A methionine sits on a loop of our target, a lumazine-binding protein from Mesonia. Around it lie a proline, a glutamate and several greasy side chains, and nearby runs a helix rich in serine. This is the surface our 81-residue helical minibinder faces.

Here is the target: MRILTLFILFLGLHGFAQNTPEQSVKDFFKAFHQQDTVALKQMTQEDLVLKTIGEGRDGNFMIKTSPRAQFVSSIGSIPKEMKFEERILSYETKIDKGFASVWTTYEFYLNGKLSHCGINQIQLFKSSAVEWSIISITDTRRTENCD

And here is the starting binder: NVDDYDFLIQYFGVDDSMYEFLVKQAKKGIKKADGETAKRLRELLKIIKRLMSKGDLSDEEEDELLRAMSEAMAIIKKAKQ

The predicted pose of the binder on its target:
């Protein structure tokens, strides 16, 4: 009984469904909202680089780049009383064997108020028969024309 | 750490919701903090309020706003540990 209980609890830690690229993206945002830094690392490659494309003050586009370690550390550091939500409005998925591209539209809410919006372009690699691991995230960010 | 909070401010952006959240948390921290920490939080809130009330910020003013918000966030987080 106790050994089976521990085994069931251990198996429960793998409760994310990862048989599709889209489900892996959904599970990633669930871990993001939970600030689950262990899960965030398990779902991504160590050399993941995040890029954000936004409009600078001069009207030119700018890229900000962050390594996975900084992203994960920063998400874990958000104070618990700060409410944040990346609300995904749509998914569009393309698959070529062991590679997938997931295009999402999103709205980001901070403390219940719309902060910015854009898209996420997320690339995934089939790391096993049952897992898709995130290898690239690029997002766009704007504060106008958030529909 | 400060780098984490700089990332969060730059990644999530600076808006009225972030300012209102910081003010609320800083007032709680001021009541519980030692005199020097409370004084620093009040100074940071004045800077943030001044810059948030302006229409167009220079690059230096944007950097000042980001640093002030990052420092305030770091102080608030440390006070909760």
């Amino acid at each position: 009984m106790r050994i089976l209980t521990l085994f069931i609890l251990f198996l429960g830690l793998h409760g994310f469904a990862q048989n599709t690229p889209e489900q892996s993206v959904k599970d990633f945002f669930k871990a993001f909202h939970q600030q689950d830094t262990v899960a965030l690392k398990q779902m991504t490659q160590e050399d993941l680089v995040l890029k954000t494309i936004g409009e600078g003050r001069d009207g030119n586009f700018m890229i900000k780049t962050s390594p996975r370690a900084q992203f994960v550390s920063s998400i874990g550091s958000i104070p618990k009383e700060m409410k944040f939500e990346e609300r995904i409005l749509s998914y569009e998925t393309k698959i070529d064997k062991g590679f997938a591209s997931v295009w999402t539209t999103y709205e980001f809410y901070l403390n219940g108020k719309l902060s910015h919006c854009g898209i996420n372009q997320i690339q995934l690699f089939k790391s096993s028969a049952v897992e898709w691991s995130i290898i690239s995230i690029t997002d766009t960010r704007r504060t106008e024309n958030c529909d | 750490n400060v780098d984490d909070y700089d990332f969060l401010i730059q990644y999530f952006g600076v808006d009225d919701s972030m300012y209102e959240f910081l003010v609320k948390q800083a007032k709680k921290g001021i009541k519980k903090a030692d005199g020097e920490t409370a004084k620093r939080l009040r100074e940071l809130l004045k800077i943030i309020k001044r810059l948030m009330s302006k229409g167009d910020l220079s690059d230096e003013e944007e950097d000042e706003l980001l640093r002030a918000m990052s420092e305030a966030m770091a102080i608030i987080k440390k006070a909760k540990q």

All the structures and outcomes we discuss are model predictions, and experiments might tell a different story.

In the starting model, the binder's first helix lies along the target's Q70 to I78 and reaches toward its F108 and R141. The second helix covers the target's P79, E81, M82 and L110, with help from the fourth. We compare each mutant with the baseline, the best design so far.

## Mutant 1

Following F7->V/F12->Y/S17->V, the complex shows greatly impaired predicted binding. In the baseline, binder F7 rests against the target's Q70 and F71, F12 against I78 and F108, and S17 against L110. The model cannot place the mutant reliably, so we have no new contacts to read. Losing one ring and putting a hydroxyl on another could each spoil hydrophobic packing.

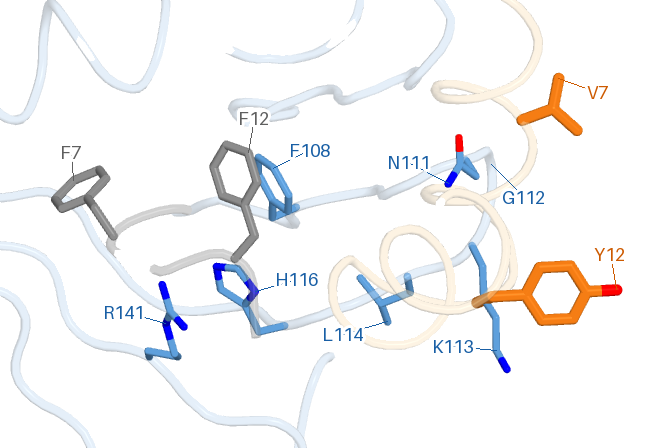
F12->Y and F7->V, laid onto the earlier pose near target F108, H116 and R141, with old side chains gray, new ones orange and target residues blue. Throughout, dashed lines are the polar contacts of just the one model drawn; a bond that most other predictions lack is treated as absent in the text.

## Mutant 2

The predicted effect of F21->R/D59->L/M73->T on binding is strongly negative. Binder F21 and M73 share the target's P79 and M82, while D59 only grazes its R57. No trustworthy pose emerges. A charged arginine and a short threonine plausibly cover that greasy loop poorly, but we cannot separate the replacements.

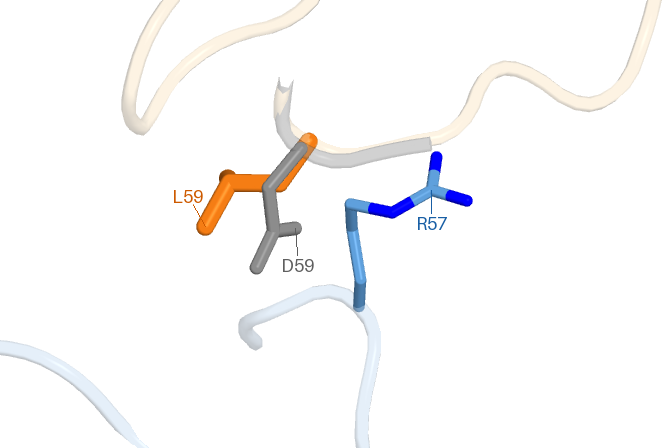
D59->L, laid onto the earlier pose beside target R57.

## Mutant 3

Variant F21->Y/Q25->L/L57->R behaves as a badly compromised binder in the model, and its placement is again uncertain. Binder F21 and Q25 normally meet the target's E81. The binder's L57 makes a backbone hydrogen bond to the target's R57, so an arginine here might bring two positive charges together.

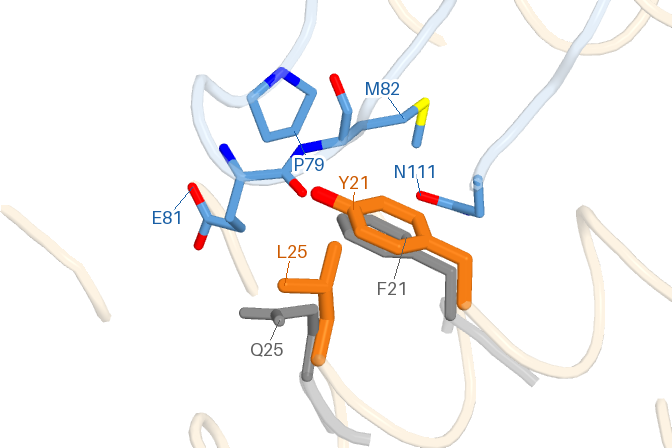
F21->Y and Q25->L, laid onto the earlier pose near target P79, E81 and M82.

## Mutant 4

Next we evaluate L8->I, which is predicted to bind more strongly than the baseline. The binder's leucine touches the target's S74 and I78. Isoleucine keeps both and adds S77, although binder F7 lets go of target Q70. Branching closer to the backbone may fit this stretch of helix more snugly. This mutant becomes our baseline.

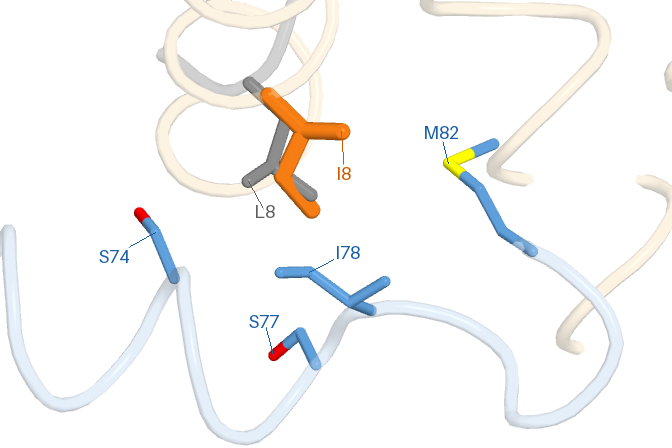
L8->I beside target S74, S77 and I78.

## Mutant 5

Set against that baseline, Q25->E roughly matches it in predicted binding. The binder's glutamine now only brushes the target's E81. Glutamate makes fuller contact but brings a like charge close, and the two effects may cancel. We keep glutamine.

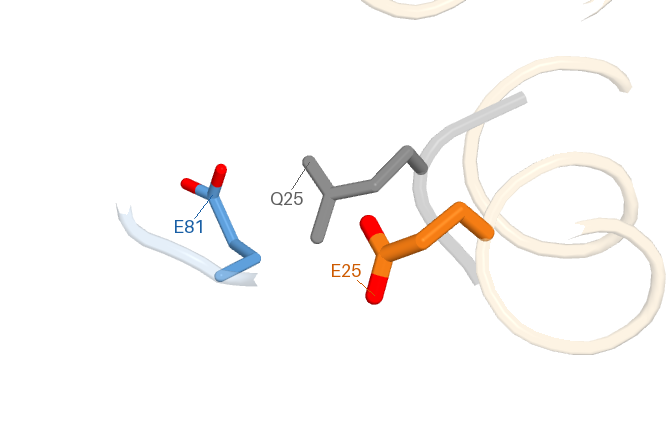
Q25->E beside target E81.

## Mutant 6

Following F12->N/E20->H/E62->W, computed binding is severely impaired, and the model settles on no dependable arrangement. Baseline F12 nestles among the target's I78, M82, F84, F108 and L110, a pocket that small, polar asparagine should fill poorly. Tryptophan also removes the charge behind binder E62's salt bridge to target R57. Binder E20 has only a glancing contact with target K113 to lose.

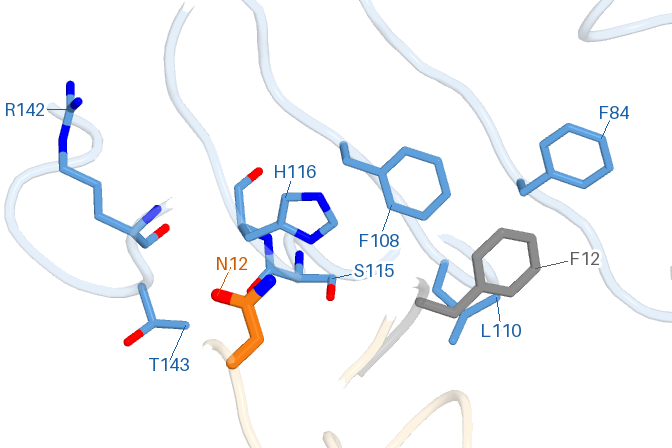
F12->N, laid onto the earlier pose near target F84, F108 and L110.

## Mutant 7

The modelled effect of D4->K/Q10->E/M73->Y on binding is negative. Binder D4 hydrogen-bonds to the target's Q70, S73, S74 and S77, Q10 bonds to K64, and M73 leans on P79 and M82. The mutant's pose is too uncertain to interpret. Lysine's side chain cannot accept hydrogen bonds as aspartate's does, which is one possible cause.

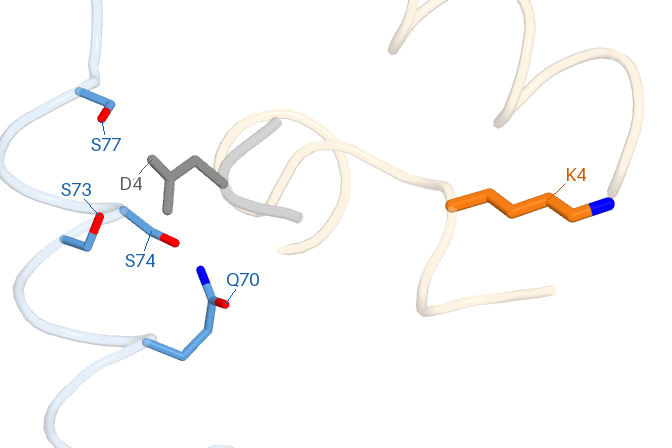
D4->K, laid onto the earlier pose by target Q70, S73, S74 and S77.

## Mutant 8

Variant E20->T/F21->V/Q25->E behaves as a much poorer binder in the prediction, with no reliable placement. Binder E20 hardly reaches the target, and Q25->E was neutral alone. Suspicion therefore falls on valine, probably too short to cover the target's loop as F21 does, though this mutant does not isolate it.

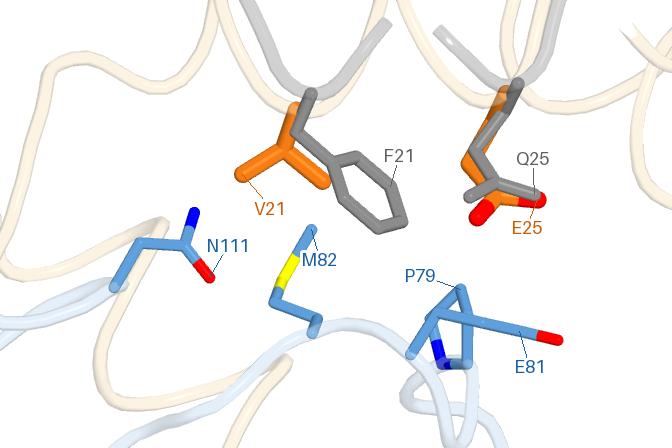
F21->V and Q25->E, laid onto the earlier pose near target P79, E81 and M82.

## Mutant 9

We now evaluate D6->Y/D16->E/L66->I, which is expected to bind far more strongly than the baseline. Binder positions 6 and 66 have no lasting target contact before or after, and the longer E16 just reaches target K113. Elsewhere, binder F7 regains the target's Q70, Y11 meets F71, and the F12 backbone bonds to H116. Hydrogen bonds from binder Q10 to target K64 and R141, and from Y11 to E86, disappear.

The first helix may be settling differently, but the replaced residues' own contacts do not explain the gain. All three go into the new baseline.

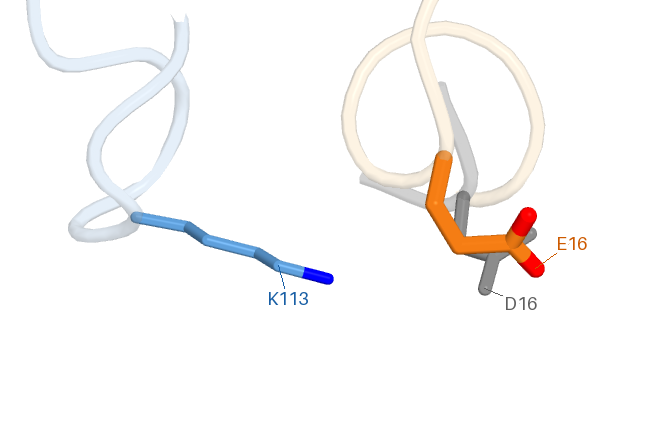
D16->E beside target K113.

## Mutant 10

Against this baseline, F7->Y/E16->T/F21->L underperforms in predicted binding. Binder F7 touches the target's S66, Q70, F71 and S74, whereas tyrosine keeps only Q70, perhaps because its hydroxyl displaces the ring. Binder L21 still meets target E81 and M82, and T16 still skims K113. The binder's S17 also slips off target L110 and K113, so the losses extend beyond one position.

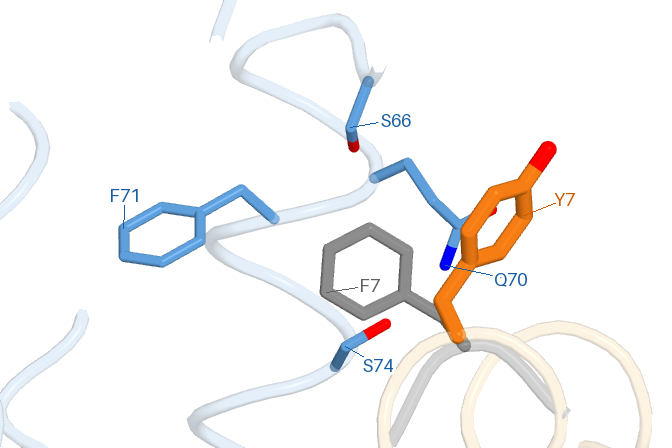
F7->Y near target S66, Q70, F71 and S74.

## Mutant 11

Following I8->L/D15->N/M73->L, the complex shows impaired binding in the model. Binder L8 retains the target's I78 but gives up S74 and S77. N15 preserves the hydrogen bond to target S115. Binder L73, with less reach than methionine, leaves target M82 and scarcely meets P79. Thinner packing at either leucine could contribute.

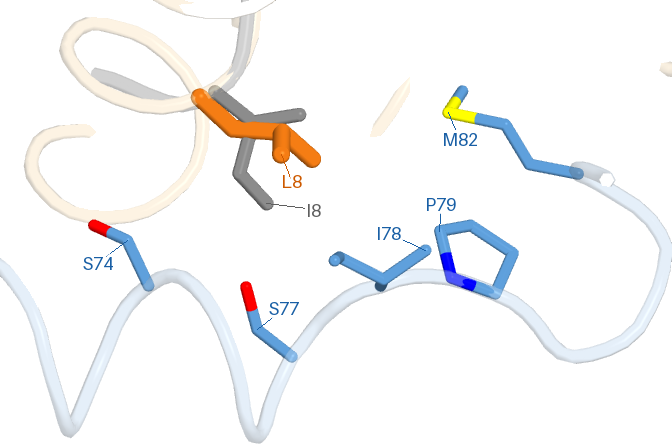
I8->L near target S74, S77 and I78.

## Mutant 12

The computed effect of D4->Q/I8->T/F21->W on binding is sharply negative. Binder Q4 loses the aspartate's hydrogen bonds to the target's serines. T8 bonds to the backbone of target S74 and still touches I78, but F7 withdraws from S66, F71 and S74. Binder W21 spreads onto target P79 and N111, and that wider coverage apparently cannot offset a loosened first helix.

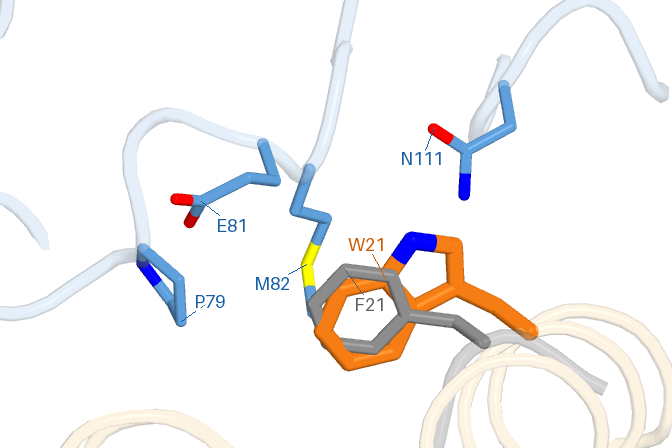
F21->W against target P79, E81, M82 and N111.

## Mutant 13

Variant F21->H behaves as a heavily compromised binder in the calculation. Histidine keeps the target's E81 and M82 and even adds N111, while binder M18 loses M82. Because this replacement stands alone, we learn that just any ring will not do. The target's methionine seems to prefer the larger, nonpolar face of phenylalanine.

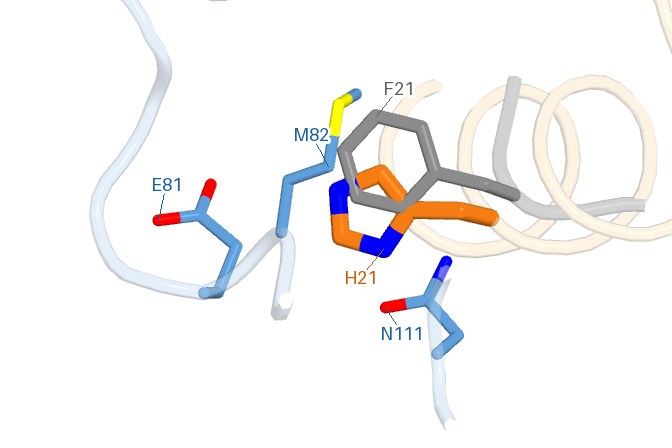
F21->H beside target E81, M82 and N111.

## Mutant 14

We evaluate I8->L/S17->P/L57->I, and it is predicted to bind more strongly than the baseline. Binder P17 gives up serine's hydrogen bond to the backbone of target L110 but stays against L110 and K113. Proline often suits the start of a helix and may stiffen this one. Binder I57 remains at the fringe of target R57, and L8 again keeps only I78.

Binder Y5 gains target S77 and Q25 gains E81, while D4 loses hydrogen bonds to S74 and S77. No replacement can take sole credit, and leucine's return suggests that the choice at position 8 depends on context. We carry all three forward.

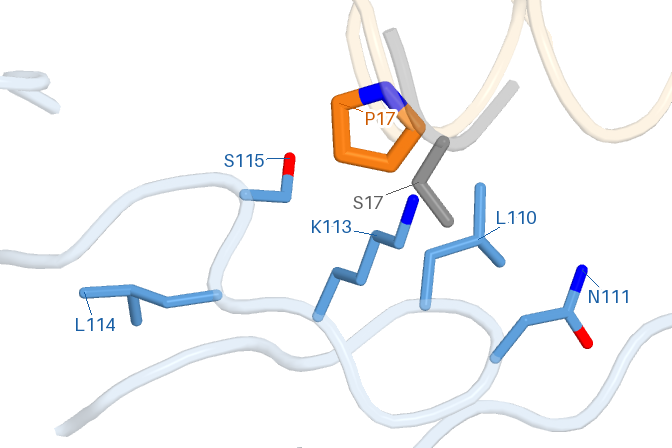
S17->P near target L110 and K113.

## Mutant 15

Compared with the new baseline, Y5->A/M18->I/Q25->M falls far short in modelled binding. Binder A5 cannot reach the target's S77. I18 holds target M82 but loses L110, and M25 stays against E81. Binder F12 also loses target F84. The long, flexible M18 may help close the hydrophobic patch in a way that branched isoleucine cannot.

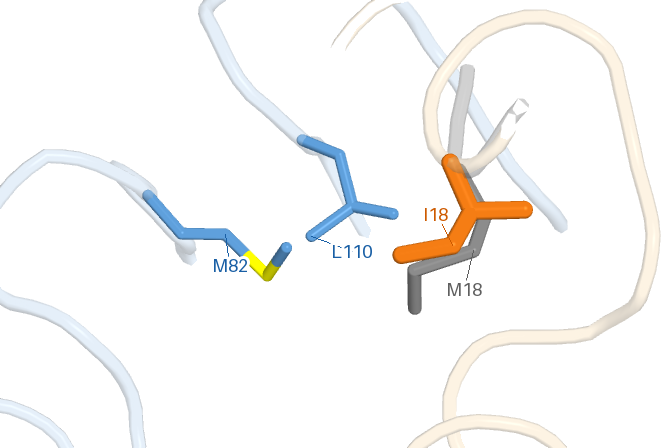
M18->I near target M82 and L110.

## Mutant 16

Following D4->L, predicted binding is greatly impaired. Leucine keeps the backbone hydrogen bond to the target's S74 and still touches S73, but the side-chain bonds to Q70 and S73 vanish, along with the packing against S74 and S77. The two residues have similar shapes, so this polar patch probably needs the binder's carboxylate.

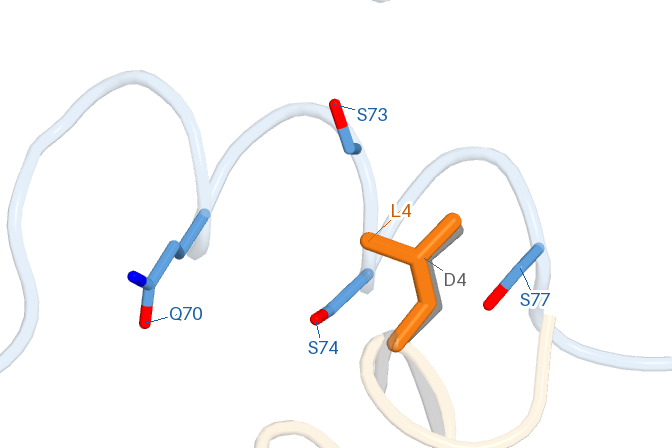
D4->L facing target Q70, S73, S74 and S77.

## Mutant 17

The expected effect of P17->Y/I57->D/M73->Y on binding is strongly negative. Binder Y17 leaves the target's L110 and K113 for M82 and N111, hydrogen-bonding to the latter, and binder E20 loses its salt bridge to K113. D57 stays marginal to target R57 despite its opposite charge, and Y73 keeps P79. The bulky ring at 17 may disturb the second helix's seating.

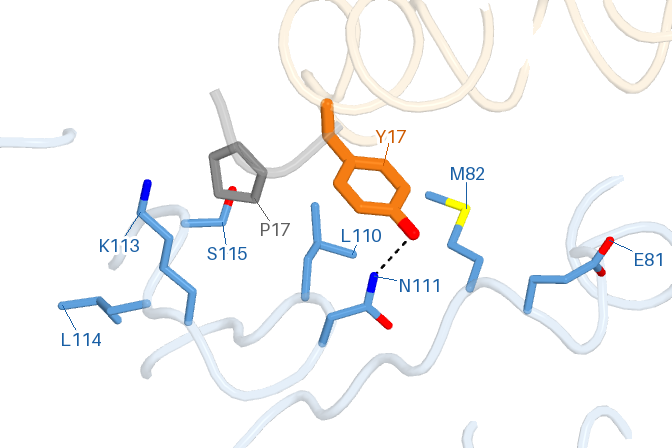
P17->Y among target M82, L110, N111 and K113.

## Mutant 18

Variant F12->W behaves as a far weaker binder in the model. Binder F12 contacts the target's F32, I78, M82, F84, F108 and L110. Tryptophan keeps all but F32 and adds a backbone hydrogen bond to R141. These contacts hardly explain so large a drop, though the bigger ring may sit less deeply.

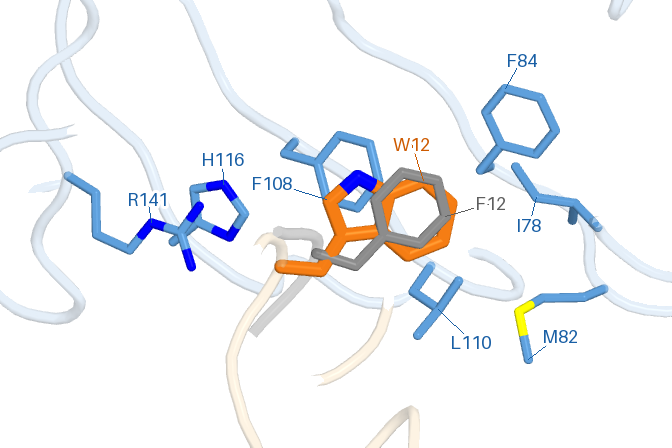
F12->W among target I78, M82, F84, F108 and L110.

## Mutant 19

We evaluate F12->L, which is predicted to bind far more weakly than the baseline. Of the pocket residues, leucine retains only the target's F108, and its backbone hydrogen bond shifts from H116 to R141. Binder D4 also loses its bond to target Q70. Being hydrophobic seems insufficient here without phenylalanine's size and flat shape.

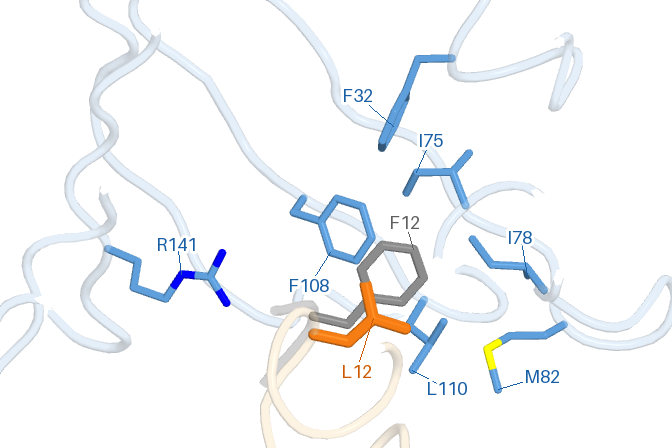
F12->L near target F32, I78, M82, F108 and L110.

## What this target wants

Our best design is mutant 14, which carries D6->Y/D16->E/S17->P/L57->I/L66->I relative to the start. It is predicted to bind far better than the starting binder, and its interface is modelled with confidence.

Here is its sequence: NVDDYYFLIQYFGVDEPMYEFLVKQAKKGIKKADGETAKRLRELLKIIKRLMSKGDISDEEEDELIRAMSEAMAIIKKAKQ

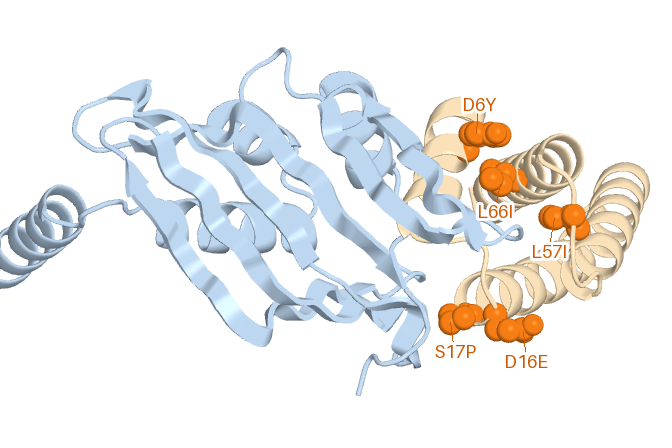
The whole final complex, with the target pale blue, the binder pale orange and side chains that differ from the start as orange spheres.

The predictions favor three anchors on the binder, each supported by a replacement made alone. F12 fills the target's pocket around F108, where both tryptophan and leucine fare much worse. D4 offers a carboxylate to the target's Q70 and serines, and leucine cannot stand in for it. F21 covers the target's P79, E81 and M82, where histidine falls well short.

Around these, the evidence comes mostly from combined replacements. The models favor phenylalanine at binder position 7, leucine or isoleucine at 8 against target I78, compact proline at 17 against L110, and methionines at 18 and 73 by the target's loop. At the rim, binder D15 bonds to target S115, while E20 and K80 form salt bridges with target K113 and E81. Binder position 25 tolerates glutamate as well as glutamine.

The predictions also favor keeping Y6, E16 and I66 together, although they scarcely touch the target. What they discourage is resizing the anchoring rings, making them more polar, or stripping the carboxylate from position 4, even when a replacement picks up a new contact.